The nanobody in this study covers two helical stretches of the Legionella flagellar protein FlgN, together with a loop near the protein's amino terminus. This surface mixes aliphatic and aromatic side chains with polar and charged ones. All structures and binding changes described here are computed, and none has been measured at the bench.

Target sequence: MAKNNTWYGLNLLPIYVEIVESQLEAAHAQLEKLQAAESQIEGIDPRTLMRLNKLYSSQKMDNWVFFDQCKQWRNSNPNTEQLRLIAYVEKNAAQLDLISRQILVLIESLQQKRRQEMADTGFDWLLKTFSGKSR

Starting nanobody sequence: QVQLVESGGGLVQPGRSLRLSCAASGYSSSFWLMAWYRQAPGKQRELVASITVKGRTYYADSVKGRFTISRDNGKNTVYLQMNSLKPEDTAVYYCNVPVGNYWGQGTQVTVSS

Predicted complex (target, then binder):
């Protein structure tokens, strides 16, 4: 990652407040969906899990931008309200990092359970097809 | 593996209009914020306009009232409508996704009589 020299000024704090809030809201909704899907493991689309893994891995890798942007703002003589908004962005970005990691752990767990379910079903079918009788 | 492809640049006379497009592809949540920057020869790159997925916008003072940023979330495409172009708008215009630091290759806009 090359050094980023194009940081936003303090007047653009509302832009980052909106996007960090929006990303966190979407991440919470996604975690809830994945937790609900645990009870229906055979209905989970493996391609959807792979896409979500790429999405949240990218988000985790890119999350540093929020903290570095806030560092630039803190060095720009913010007033009291701007300091409050900067802290709010930092707090929400930290929560976003945490929930992104939770989502990735859950995706890996669901992928492992899906593979085990497929292997068990396939193995049992193969035993019945070729051996005729359980061993 | 975000890719940004700009189009719509060209040579135009002062007072005329151009519309830039930037098509974004790839799987990333970074599309929550998209921006246009420009860089004139010998100058630092500057933010021209930005837009969130919900439609909140920002414009540099030098382009307010003349430029309009918009986006089509269904196509992952951001646009810059540039009206009343001036010679000082001459620059390479870059599409940018700030979170993740993704950049297009740029499109030249030249305003000359």
């Amino acid at each position: 990652m090359a050094k980023n020299n194009t940081w936003y000024g303090l007047n653009l704090l509302p832009i980052y407040v909106e996007i960090v809030e929006s990303q966190l809201e979407a991440a919470h909704a996604q975690l809830e969906k994945l937790q609900a899907a645990e009870s229906q493991i055979e209905g989970i689309d493996p391609r959807t899990l792979m896409r979500l893994n790429k999405l949240y891995s990218s988000q985790k890798m890119d999350n540093w931008v929020f903290f570095d942007q806030c560092k630039q703002w803190r060095n720009s003589n913010p007033n009291t309200e701007q300091l409050r908004l900067i802290a709010y962005v930092e707090k929400n970005a930290a929560q976003l990092d945490l929930i992104s990691r939770q989502i990735l752990v859950l995706i890996e767990s669901l992928q492992q359970k899906r593979r085990q379910e497929m292997a068990d079903t396939g193995f049992d079918w193969l035993l019945k097809t070729f051996s005729g009788k359980s061993r | 593996q975000v890719q940004l492809v700009e189009s719509g640049g060209g040579l135009v006379q002062p007072g005329r209009s151009l519309r830039l497009s930037c098509a974004a592809s790839g799987y990333s949540s970074s599309f929550w914020l998209m921006a246009w920057y420009r860089q004139a020869p010998g100058k630092q790159r500057e933010l021209v306009a930005s837009i969130t997925v919900k439609g909140r916008t920002y414009y540099a003072d030098s382009v307010k009232g003349r430029f309009t940023i918009s986006r089509d979330n269904g196509k992952n495409t951001v646009y810059l409508q540039m009206n009343s172009l001036k010679p000082e708008d001459t620059a390479v215009y870059y599409c940018n996704v700030p979170v993740g630091n993704y950049w297009g290759q740029g499109t030249q806009v030249t305003v000359s009589s």

Residues are numbered sequentially along each chain, without an antibody numbering scheme. At the outset, the binder's CDR1 reaches both helical stretches, CDR2 lies around target Ile15 and Glu18, CDR3 approaches target Asp62 and Phe66, and framework residues meet the loop. Each design is made from, and compared with, the best so far, called the incumbent.

It would seem that L33Y, in CDR1, leaves predicted affinity for the target far lower. Binder Leu33 nestles among target Tyr8, Ile15, Tyr16 and Ile19, a hydrophobic cluster well suited to its side chain. The tyrosine variant cannot be placed reliably on the target, which suggests that a long, rigid ring does not fit there. The starting design remains the incumbent.

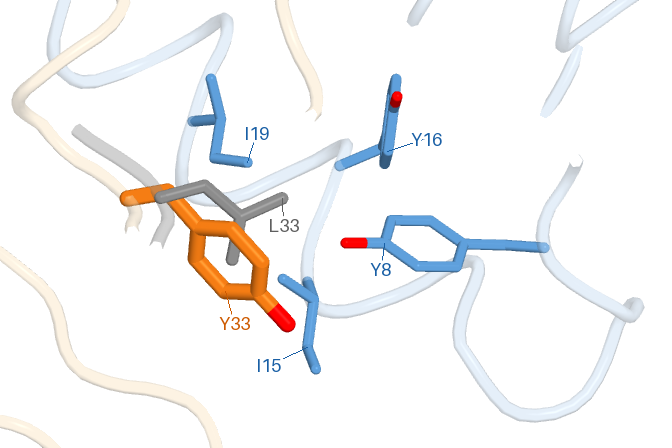
L33Y beside target Tyr8, Ile15, Tyr16 and Ile19, with the old side chain in gray, the new one in orange and target residues in blue. Dashes in these pictures mark polar contacts in a single prediction; some don't hold up in repeat predictions, and the text doesn't count them.

Per the model, pairing L33I with Y102R in CDR3 probably impairs recognition of the target severely. No dependable binding mode emerges. Isoleucine branches closer to the backbone than leucine, and arginine replaces a tyrosine that hydrogen-bonds to target Asp62. Either mutation could be responsible, and neither is kept.

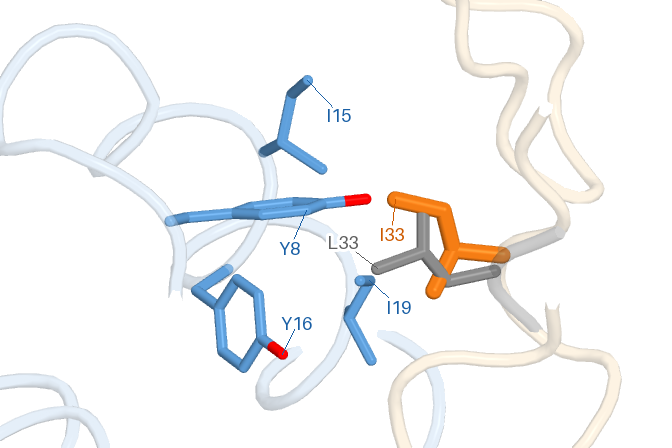
L33I with target Tyr8, Ile15, Tyr16 and Ile19.

What happens to predicted binding with W32Q in CDR1 and P98F in CDR3 is that it falls steeply. Binder Trp32 lies across target Ile19, Ser22, Gln23 and Ala26, whereas glutamine reaches only Ile19 and Gln23. Phe98 meets target Trp7, Tyr8, Tyr16, Val65 and Gln69, in a region that proline only grazes, but binder Ser28 loses its hydrogen bond to target Ser58. New contacts do not guarantee a better interface, and the pair is discarded.

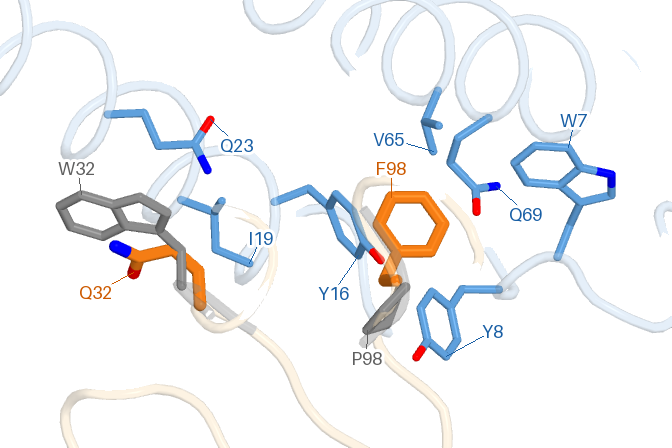
W32Q and P98F with target Trp7, Tyr8, Tyr16, Ile19, Gln23, Val65 and Gln69.

The CDR2 mutation R56A would seem to leave computed affinity much lower. Binder Arg56 rests against target Pro14 and Ile15 and forms a salt bridge with Glu18. Alanine has neither the reach nor the charge for this role, which may be why the model finds no convincing complex. Arginine stays.

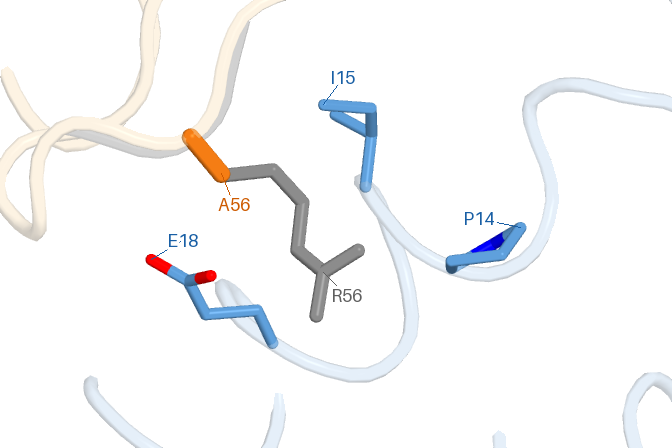
R56A, laid onto the earlier design's pose, with target Pro14, Ile15 and Glu18.

According to the model, S30G in CDR1 probably enhances recognition of the target. Binder Ser30 hydrogen-bonds to target Asp62, while glycine makes no lasting contact, so the contacts do not explain the gain. Glycine may let the loop adopt a more favorable backbone shape. This design becomes the incumbent.

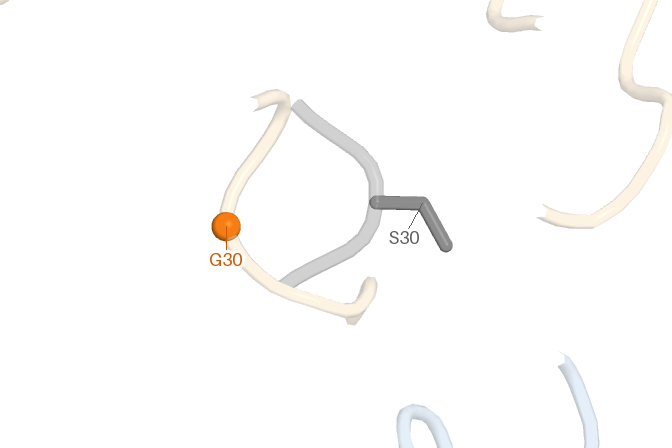
S30G, with the old binder laid onto the new pose and no target residue near enough to be drawn.

With Y58E in CDR2, predicted binding goes down sharply. Binder Tyr58 leans on target Leu12. Glutamate touches both Leu12 and Ile15, but it brings a charge to nonpolar neighbors, a likely poor match. Nearby, binder Thr52 loses its hydrogen bond to target Glu18, and binder Lys54 loses contact with the same residue. The incumbent stands.

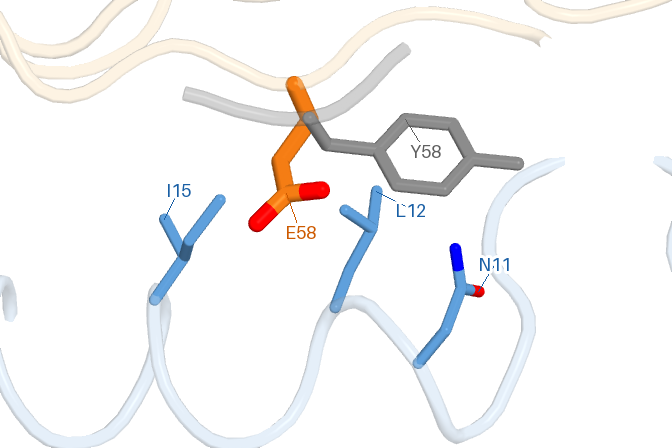
Y58E with target Asn11, Leu12 and Ile15.

It would seem that S50I in CDR2, together with P98I, leaves modelled affinity far lower. Binder Ser50 only brushes target Tyr8 and Ile15, and Pro98 is similarly loose against Tyr8, Tyr16 and Val65. The variant has no trustworthy placement on the target. Added bulk or the loss of proline's backbone constraint might be the cause, but the mutations cannot be judged separately, and both are dropped.

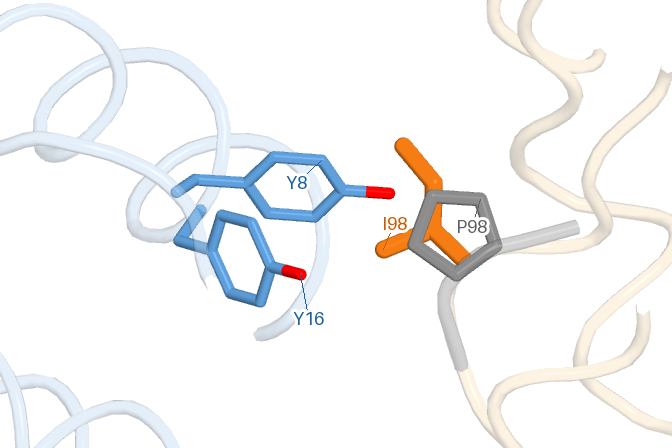
P98I with target Tyr8 and Tyr16.

Per the model, combining W32D and L33I probably weakens recognition greatly. Aspartate merely skims the helix that binder Trp32 covers, and Ile33 retains only Ile19 from the target's hydrophobic cluster. Binder Thr52 and Lys54 also let go of target Glu18. The loosening thus extends from CDR1 to CDR2, though the share due to each mutation is unknown. Neither is carried forward.

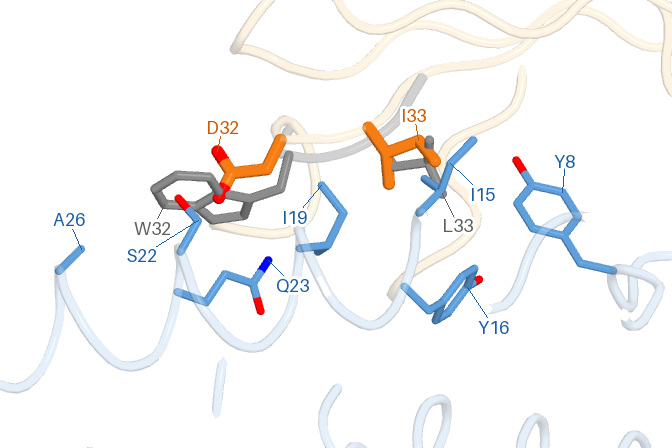
W32D and L33I with target Tyr8, Ile15, Tyr16, Ile19, Ser22, Gln23 and Ala26.

What happens to computed binding with Y102Q is that it goes down. In the incumbent, binder Tyr102 both lies against target Asp62 and hydrogen-bonds to it. Glutamine, although also a hydrogen-bond donor, holds no stable contact, perhaps because it is shorter and more flexible. New hydrogen bonds from binder Ser29 to target Ser58 and from binder Lys54 to target Ser22 do not compensate, so tyrosine is retained.

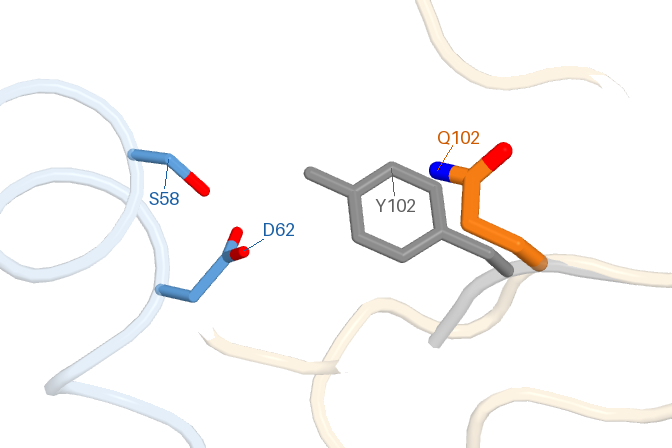
Y102Q with target Ser58 and Asp62.

R56N would seem to leave predicted affinity lower. Asparagine still touches and hydrogen-bonds to target Glu18, but it gives up arginine's salt bridge and its contacts with Pro14 and Ile15. The loss is milder than with alanine, consistent with a polar group doing part of the job of a long, charged side chain. The incumbent is unchanged.

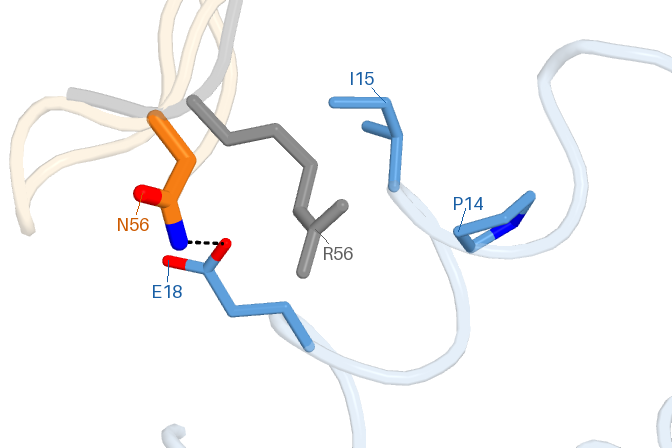
R56N with target Pro14, Ile15 and Glu18.

In the model, G100W in CDR3 probably impairs recognition to a large degree. Binder Gly100 has only glancing contact with target Asp62 and Val65, while tryptophan presses against Gln59 and Asp62. Meanwhile, binder Leu33 parts from target Tyr16, and binder Arg56 from Ile15. The large ring may shift the nanobody at the expense of its existing packing, and it is not kept.

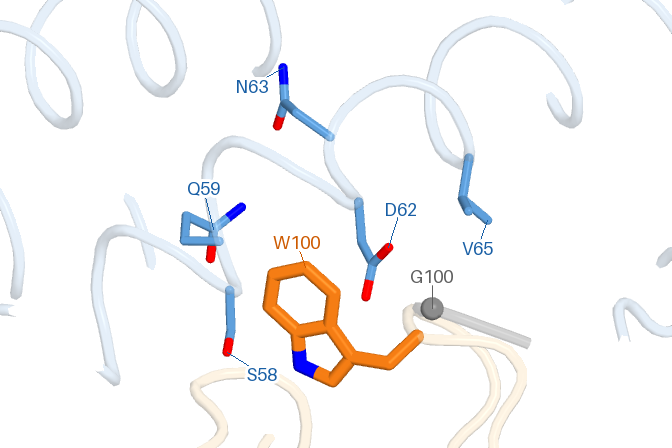
G100W with target Ser58, Gln59, Asp62, Asn63 and Val65.

With T52K in CDR2, binding is predicted to drop steeply. Binder Thr52 fits against target Ile15, Glu18 and Ile19 and hydrogen-bonds to Glu18. Lysine could in principle pair with that glutamate, yet the model settles on no credible arrangement. The site apparently suits a compact side chain, and threonine stays.

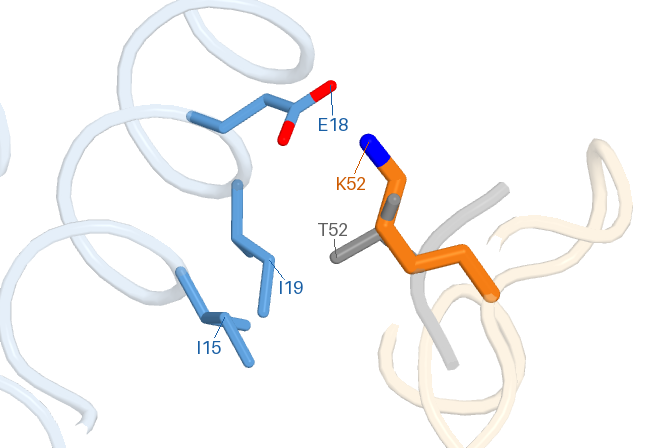
T52K with target Ile15, Glu18 and Ile19.

It would seem that W32Q on its own leaves computed affinity far lower. Of tryptophan's broad footprint, only a faint touch on target Gln23 remains, and binder Thr52 loses its hold on target Glu18. This mutation therefore suffices for a large loss without P98F. The indole ring plausibly steadies the neighboring contacts as well as making its own, so it is retained.

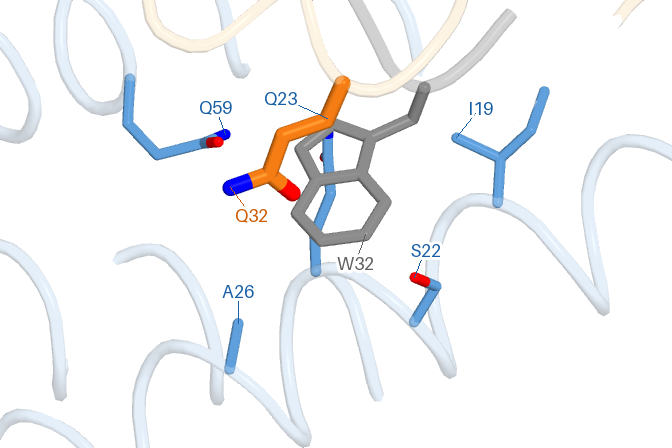
W32Q with target Ile19, Ser22, Gln23, Ala26 and Gln59.

Per the model, Y27F in CDR1 probably impairs recognition. Phenylalanine preserves binder Tyr27's contacts with target Arg51 and Lys54, but the backbone hydrogen bond to Ser58 disappears, and binder Trp32 slips off target Ile19. Binder Ser29 and Lys54 gain hydrogen bonds, so the contacts give no clear reason for the decline. The incumbent holds.

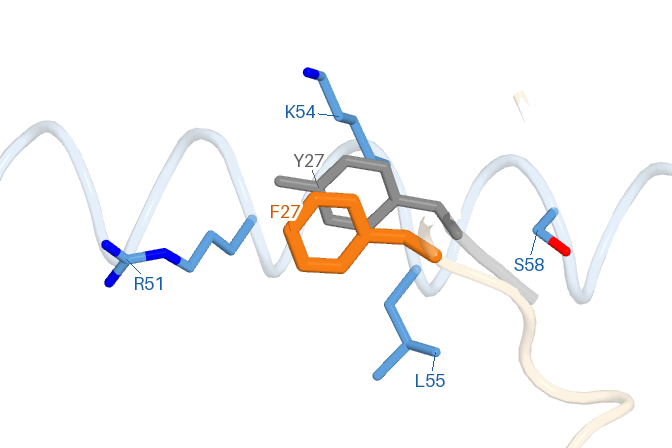
Y27F with target Arg51, Lys54, Leu55 and Ser58.

What happens to predicted binding with Y27V is that it goes up. Valine sits against target Lys54 and Leu55. Binder Ser29 gains hydrogen bonds to target Ser58 and the backbone of Gln59, and binder Lys54 gains one to target Ser22, although Tyr102 loses its bond to target Asp62. Like phenylalanine, valine gives up the backbone bond from position 27 to Ser58, so that bond cannot explain their opposite outcomes. The smaller side chain may seat CDR1 better on the helix. This design is the new incumbent.

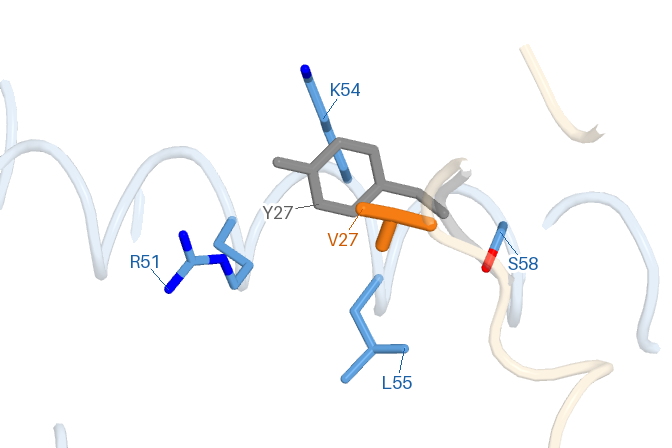
Y27V with target Arg51, Lys54, Leu55 and Ser58.

It would seem that S50N and V53K, both in CDR2, together leave predicted affinity higher. Binder Asn50 hydrogen-bonds to target Tyr8, which the shorter serine scarcely reaches. Position 53 has no persistent target contact as either valine or lysine. The new bond is a plausible explanation, but neither mutation is tested alone, so the gain belongs to the pair. Both are kept.

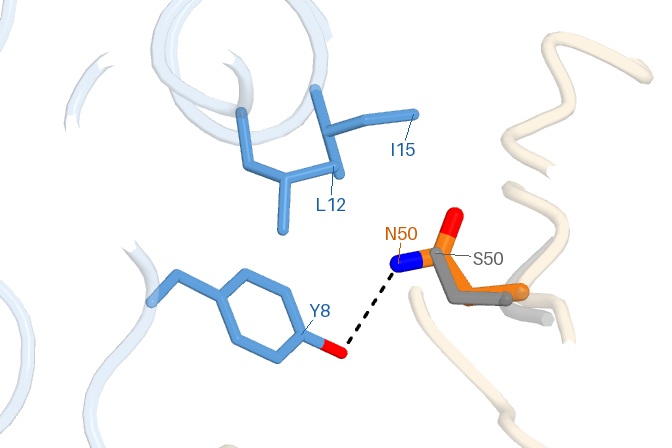
S50N with target Tyr8, Leu12 and Ile15.

This incumbent is the best design overall. It carries Y27V, S30G, S50N and V53K, has a confidently modelled interface, and is predicted to bind far better than the starting nanobody.

Final sequence: QVQLVESGGGLVQPGRSLRLSCAASGVSSGFWLMAWYRQAPGKQRELVANITKKGRTYYADSVKGRFTISRDNGKNTVYLQMNSLKPEDTAVYYCNVPVGNYWGQGTQVTVSS

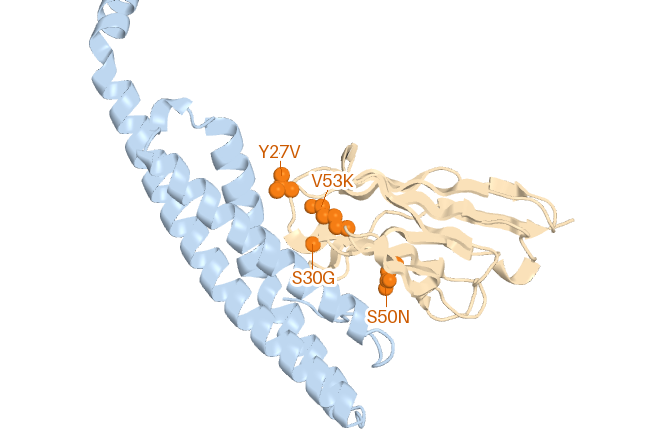
The final complex, with the target in pale blue, the binder in pale orange and the side chains that differ from the start as orange spheres.

For this surface of FlgN, the predictions favor a closely fitted hydrophobic center: leucine at binder position 33 among target Tyr8, Ile15, Tyr16 and Ile19, flanked by the broad ring of binder Trp32 over target Ser22 and Gln23. Target Glu18 is best served by a compact hydrogen-bonding threonine at binder position 52 and a long, positive arginine at 56. Tyrosine is preferred at binder position 58, against target Leu12, and also at 102.

At the margins, the predictions favor a small aliphatic residue at binder position 27, against target Arg51, Lys54 and Leu55, and glycine at 30, with Ser29 between them bonding to target Ser58 and Gln59. Asparagine at binder position 50, bonded to target Tyr8, is favored in company with Lys53. The changes to avoid are added bulk at binder positions 33, 52 and 100, a smaller polar residue at 32, a shortened side chain at 56 and a negative charge at 58.